# A nanobody against a Flavobacterium YdeI/OmpD-associated family protein

Target, a YdeI/OmpD-associated family protein from Flavobacterium: MIHLAPDESTYGMPISEEFQEVLASDPEGSDWFHQLTPGKQRSLLHVINKIKSSQLKIQRSFVILEHLKRQQGKLDYQILNQDIKAFNEKMSL

Starting nanobody (numbered sequentially, not by an antibody scheme): EVQLVESGGGLVQPGGSLRLSCAASGRTSGIYLMGWFRQAPGQEREFVALIFWDDGSTDYSDSAKGRFTISRDNAKNTVYLQMNSLKPEDTGVYFCAAARDGLFLGAYWGQGTQVTVSS

Predicted starting complex, target first:
């Protein structure tokens, strides 16, 4: 019998169901994410996992993958921080 | 509510070494990530190295790999950056950062310590 559980063995920490769905819907973004080093993958998973709302997890996941696509796979901590802030401010308006 | 104090900067010749320290104080519980960024005059702050507080794993920028080592002393809430084989391009103000998130989204920053590499 197989139980569905978060896949902690691949990344060294849980991956949310929401992020798995976003990755499945965005093959280009998924390719960039999976080319990241394990530490960078964990950084991204952590900021998604801290969110309680499924809707906000999905939104954060899109912002992250769009960042990776725009930066051609380079995770830039300063730029991504700005992208997240800009997205959050837009949704408040 | 978290204070960060950097030390260890200075003037060094190319090929030399420096060891930076960053001591965290205040409400340090829940820090997930600490790291180092640097900024040369007229340039944007750039990532150098980070360390995850839970398991001690590290990540480096391409320019730092193989030359710099980040480490920590959990008992002192302190991170170090050992910088070897320094180049003039490494010149800048080095800032310590700490965050309760994995991307420095709500980072606490130190005041910075100057590193100057010149012959």

Every structure and binding effect here is a computed prediction, presumably a reasonable guess, and none is measured.

## The binder's CDR2 and CDR3 loops

Q: In round 1, how does the binder mutation D59Y affect predicted binding?

A: Unfavourably: predicted binding suffers, and the starting design remains the incumbent. Its Asp59, in CDR2, lies against target Lys40. Tyrosine adds bulk and removes a negative charge, but the variant has no reliable placement, so the cause is uncertain.

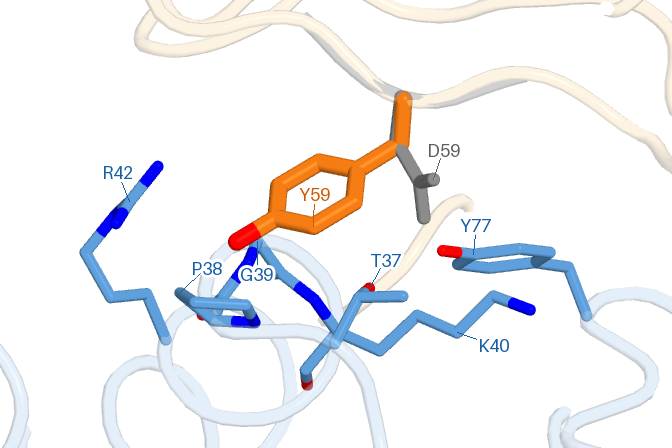
D59Y overlaid on the earlier pose near target Lys40, with the old side chain gray, the new one orange and target residues blue. In every panel, a dashed line is a polar contact in that particular model; a bond that most other predictions lack is treated as absent in the text.

Q: Do L50Q, S57E and F104N together make the binder stickier?

A: No, it is predicted to be less sticky. In the incumbent, Leu50 rests against target Tyr77, Ser57 hydrogen-bonds to target Arg42, and the Phe104 backbone bonds to target Asn81. Making two hydrophobic side chains polar may be costly, but the modelled complex is too uncertain to blame any one mutation.

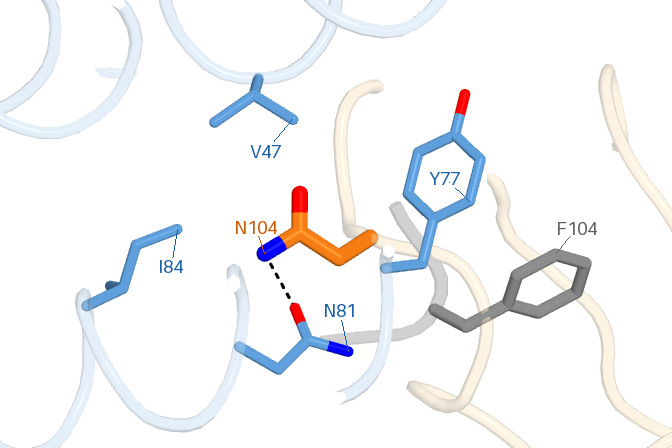
F104N with target Val47, Tyr77, Asn81 and Ile84.

Q: Which way does predicted affinity move with G102T?

A: Sharply upward, making this the incumbent. Gly102, in CDR3, offered only backbone hydrogen bonds, to target Ser43 and His46. Threonine nestles against target Ser43 and Leu75, probably filling space and stiffening the loop. The pose also shifts: binder Tyr32 trades target His46 for Arg42 and Ser43, binder Phe47 reaches target Gln78, and binder Asp59 and Leu103 leave target Lys40 and Tyr77, respectively.

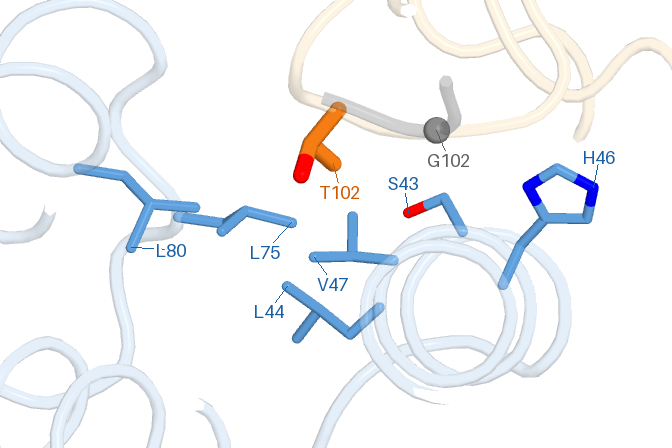
G102T with target Ser43, Leu44, His46 and Leu75.

## CDR3 and the target's helices

Q: How should R100L rank against the incumbent in predicted binding?

A: Far below it. Binder Arg100 lies against target His46, which leucine only grazes, and neighbouring binder Asp101 loses its hydrogen bond to that histidine. Arginine's reach and polar tip may help organise this stretch of CDR3.

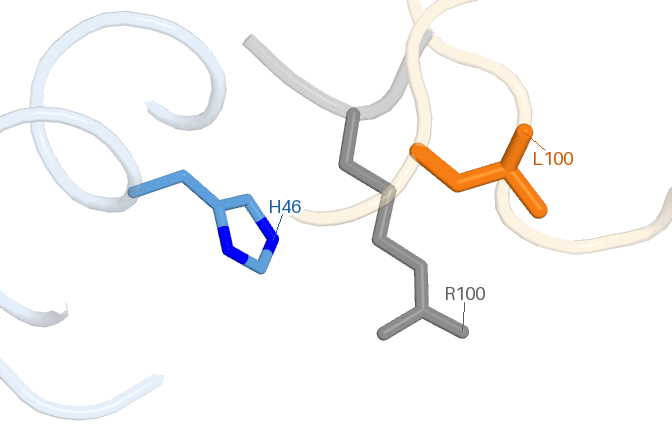
R100L beside target His46.

Q: True or false: T102G, L105I and G106D together are predicted to favor binding.

A: False; they are predicted to disfavor it strongly. Binder residue 102 keeps only a backbone bond to target Ser43. Binder Leu105 touched target Lys50, whereas isoleucine meets target Val47, Ile84 and Lys85, and Asp106 finds no steady partner. The pose shifts and the contacts gained in round 3 disappear. Losing the threonine is a plausible cause, though it is not isolated here.

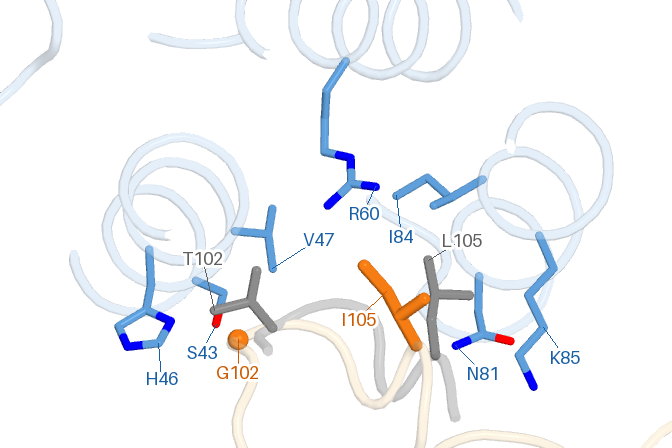
T102G and L105I, with the old binder overlaid on the new pose, near target Ser43, Val47, Ile84 and Lys85.

Q: What is the predicted effect of G106D alone?

A: Favourable: modelled binding improves, and the mutation is carried forward. Binder Gly106 had no lasting contact, but aspartate forms a salt bridge with target Lys50. Binder Thr102 gains hydrogen bonds to target Ser43, while binder Asp101 and Leu105 lose theirs to target His46 and Lys50. The previous round's loss therefore probably came from the accompanying mutations, or from the combination.

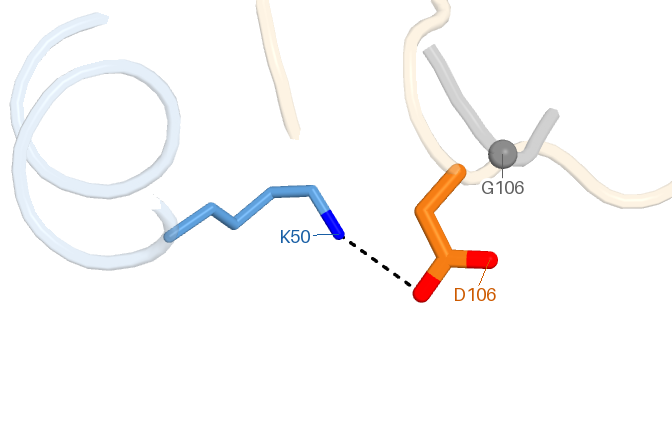
G106D beside target Lys50.

Q: Does R100L make this new incumbent stickier?

A: No, it is predicted to be far less sticky. Binder Arg100 still leans on target His46, and with leucine no dependable pose emerges. The new salt bridge apparently cannot compensate for losing the arginine.

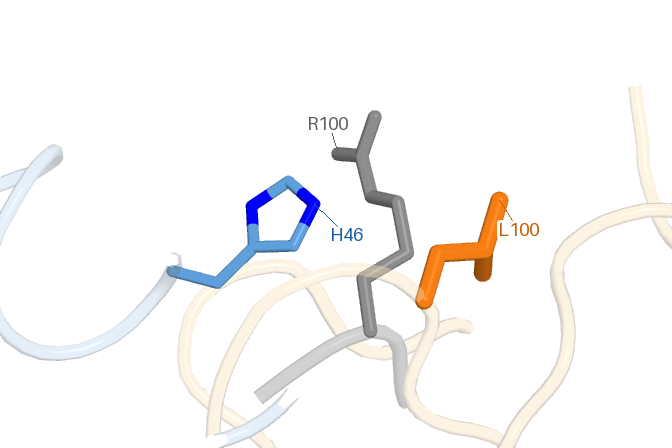
R100L overlaid on the earlier pose beside target His46.

## Contacts across the CDR loops

Q: In which direction does D55S take predicted affinity?

A: Steeply downward. Binder Asp55, in CDR2, touches target Thr37 and forms a salt bridge with target Lys40. Serine is polar but shorter and uncharged, and the variant cannot be placed with confidence. The charge pair probably helps anchor CDR2.

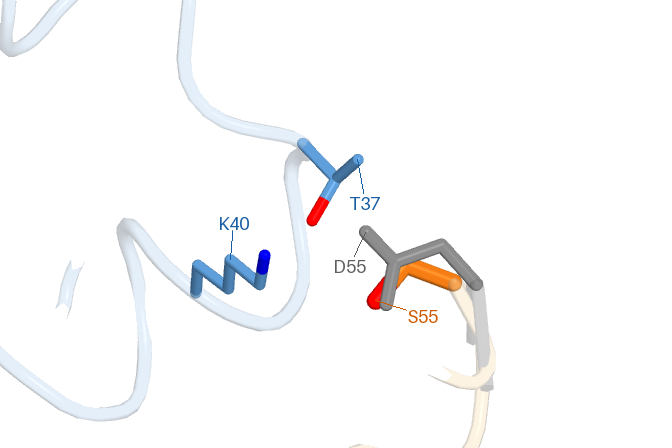
D55S overlaid on the earlier pose near target Thr37 and Lys40.

Q: Where should L103F rank in predicted binding?

A: Far below the incumbent. Binder Leu103 sits in a hydrophobic patch formed by target Val47, Leu80 and Ile84. Phenylalanine is also hydrophobic, yet yields no trustworthy pose, suggesting that its larger, flat ring fits poorly among these helical residues.

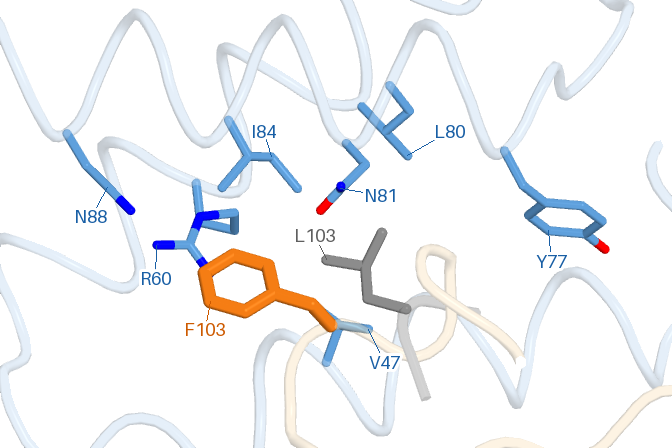
L103F with target Val47, Leu80 and Ile84.

Q: True or false: combining L33I, S57D and A99S is predicted to favor binding.

A: True, and all three enter the incumbent. Binder Ser57 had hydrogen-bonded to target Lys40; aspartate forms salt bridges with both Lys40 and Lys74. In CDR1, Ile33 settles against target Ser43, which leucine only brushed. Binder residue 99 has no steady contact either way. The binder's Thr58 backbone also bonds to target Lys74, and its Leu105 meets target Lys50. Charge pairing is an attractive explanation, but this round cannot divide the credit.

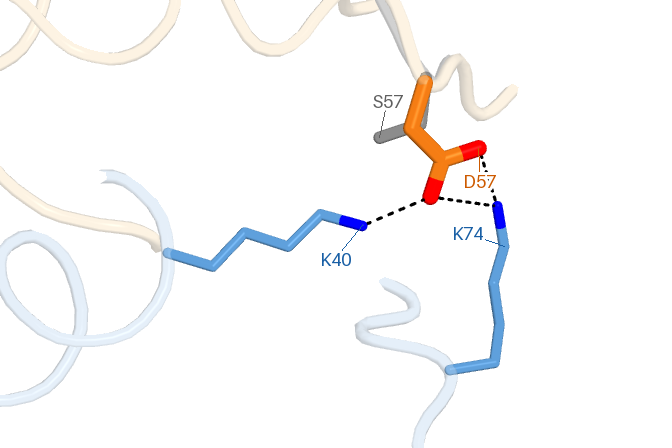
S57D with target Lys40 and Lys74.

Q: Characterise the predicted effect of D55Y, T102P and L103I together.

A: Very unfavourable: predicted binding suffers badly, and no credible pose remains. Tyrosine cannot reproduce binder Asp55's salt bridge to target Lys40. Proline lacks the hydroxyl and backbone NH that Thr102 can offer target Ser43. Isoleucine reshapes the side chain facing target Val47, Leu80 and Ile84. Any of these could contribute.

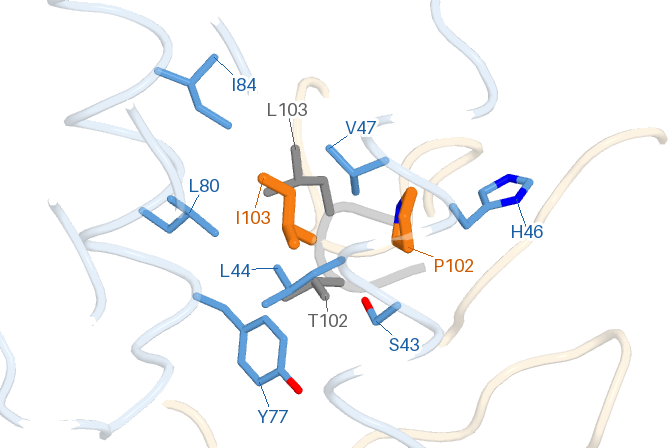
T102P and L103I with target Ser43, Leu44, Val47, Leu80 and Ile84.

## The CDR2 surface

Q: Is the binder stickier with D57Y?

A: No, the prediction is far less sticky. Binder Asp57 pairs with target Lys40 and Lys74. Tyrosine replaces its charge with a bulky ring, and the model finds no convincing placement. Either size or charge could be responsible.

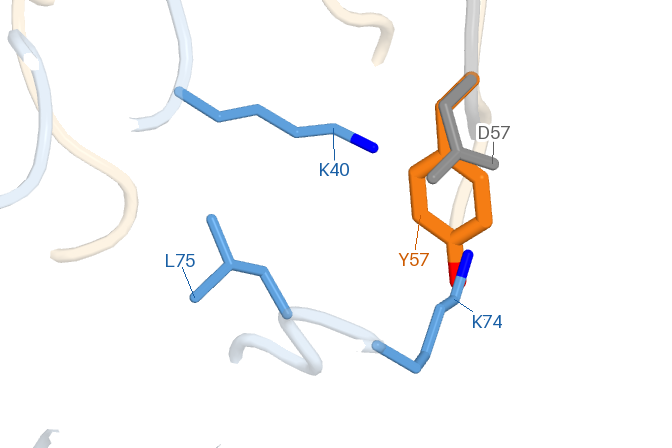
D57Y overlaid on the earlier pose near target Lys40 and Lys74.

Q: Which way does D57N move predicted affinity?

A: Far downward. Asparagine nearly matches aspartate in size, yet loses the salt bridges and scarcely reaches target Lys40. Binder Thr58 also loses its bond to target Lys74, and binder Tyr32 and Phe37 leave target His46 and Tyr77. New hydrogen bonds, from binder Tyr32 to target Arg42 and binder Asp101 to target His46, do not compensate. This points to negative charge as what matters at position 57.

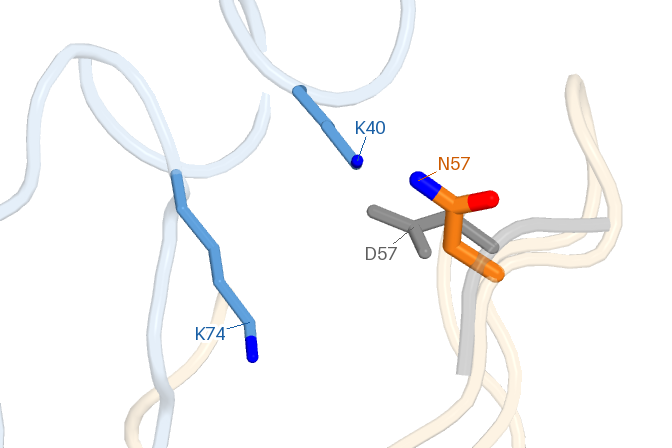
D57N with target Lys40 and Lys74.

Q: How does D59G rank against the incumbent in predicted binding?

A: Above it, so the mutation is kept. By now binder Asp59 hydrogen-bonds to the backbone of target Tyr77 but also presses against the like-charged target Asp76. Glycine makes no steady contact, so relief from repulsion probably outweighs the lost bond. Tyrosine also removed this charge in round 1, but added bulk and was tried before the pose shifted.

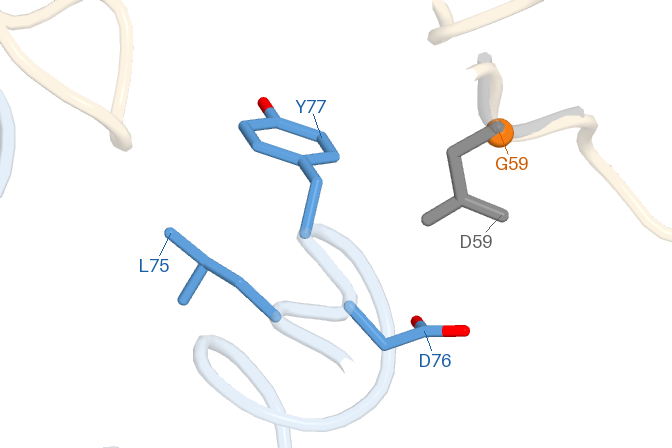
D59G with target Leu75, Asp76 and Tyr77.

Q: True or false: F52P is predicted to favor binding.

A: False; it is expected to disfavor binding heavily. Binder Phe52 lies against target Lys40 and Leu75, and proline holds neither. Binder Asp57 loses its bridge to target Lys74 and binder Ile33 leaves target Ser43, although binder Tyr32, Asp101 and Thr102 find new contacts. The ring probably provides both a nonpolar surface and support for CDR2, whose backbone proline may also distort.

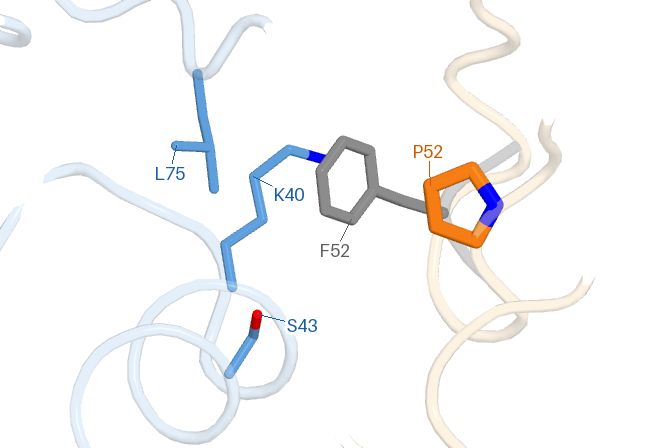
F52P with target Lys40, Ser43 and Leu75.

## Polar residues in CDR2 and CDR3

Q: What do D54L, D55Y and D106F together do to predicted binding?

A: They weaken it greatly, leaving the pose unresolved. Binder Asp54 hydrogen-bonds to target Thr37 and the Gly39 backbone, while binder Asp55 and Asp106 pair with target Lys40 and Lys50. Larger, uncharged side chains seem ill suited to these partners, though their separate costs are unknown.

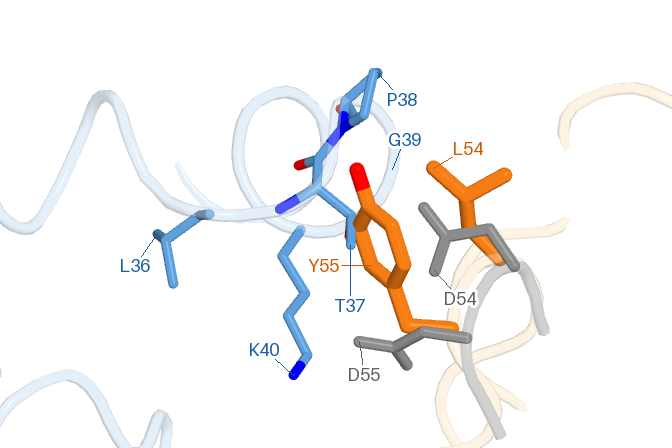
D54L and D55Y overlaid on the earlier pose near target Thr37, Gly39 and Lys40.

Q: Do I33L, R100E and T102G together make the binder stickier?

A: No, it is modelled as far less sticky. Binder residues 33 and 100 lose their hold on target Ser43 and His46, respectively. Thr102 had hydrogen-bonded to target Ser43 and Leu44 and touched Leu75, but glycine only skims the helix. Binder Leu103 also slips from target Leu80 toward Ser43. CDR3 appears to be unseated, with no single mutation identifiable as the cause.

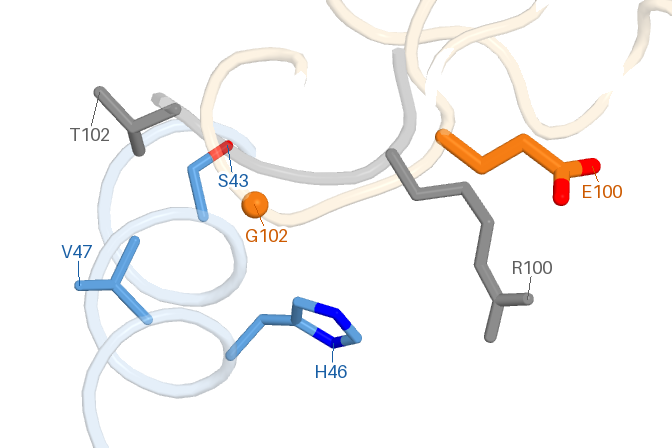
R100E and T102G, with the old binder overlaid on the new pose, near target Ser43, His46 and Val47.

Q: Where does predicted affinity go with F52D, R100S and D101N?

A: Far downward. Binder Asp52 gains a salt bridge to target Lys40 but gives up the ring's contact with target Leu75. Ser100 still touches target His46, while Asn101 keeps target Val47 and trades His46 for Ser43. Binder Ile33 leaves target Ser43, Thr102's backbone bonding to it changes, and Thr58 releases target Lys74. An added charge pair apparently cannot offset these combined changes.

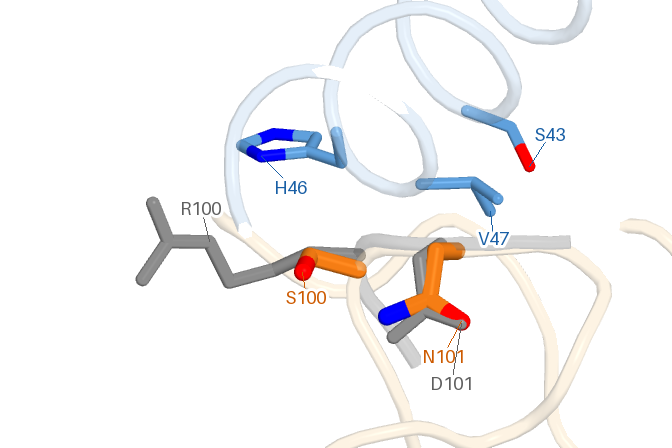
R100S and D101N with target Ser43, His46 and Val47.

## What the target wants from a binder

The best design comes from round 14 and carries L33I, S57D, D59G, A99S, G102T and G106D. It is predicted to bind far better than the start, with a confidently modelled interface.

Final sequence: EVQLVESGGGLVQPGGSLRLSCAASGRTSGIYIMGWFRQAPGQEREFVALIFWDDGDTGYSDSAKGRFTISRDNAKNTVYLQMNSLKPEDTGVYFCAASRDTLFLDAYWGQGTQVTVSS

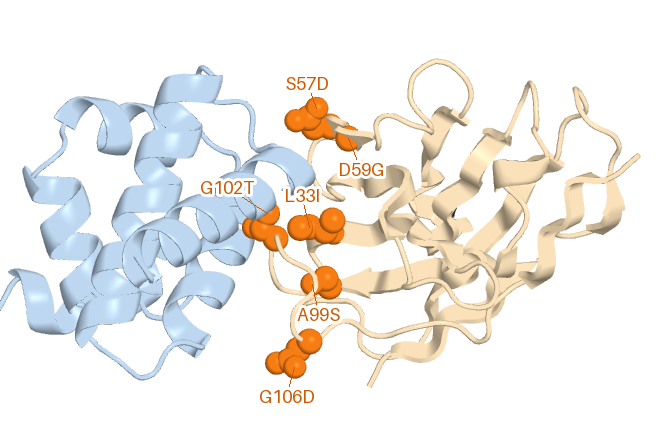
The final complex, with the target pale blue, the binder pale orange and side chains that differ from the start as orange spheres.

The predictions favor aspartates facing the target's lysines: binder Asp55 at Lys40, Asp57 between Lys40 and Lys74, and Asp106 at Lys50. Near target Asp76, they prefer glycine to aspartate at binder position 59.

In CDR3, they favor threonine at 102, which combines hydrogen bonding with a close fit against target Ser43, Leu44 and Leu75. They also favor leucine at 103 for the target's Val47, Leu80 and Ile84 patch, and arginine at 100 beside target His46. In CDR2, they favor phenylalanine at 52, against target Lys40 and Leu75. Binder Tyr32 along the target's Gly39 to His46 stretch, Asp54 at target Thr37, and Phe37, Phe47, Leu50 and Phe104 around target Tyr77 add further contacts, though none is tested alone.

The predictions argue against neutralising binder Asp55 or Asp57, enlarging Leu103 to a ring, swapping Arg100 for leucine, or stripping the side chains of Phe52 and Thr102.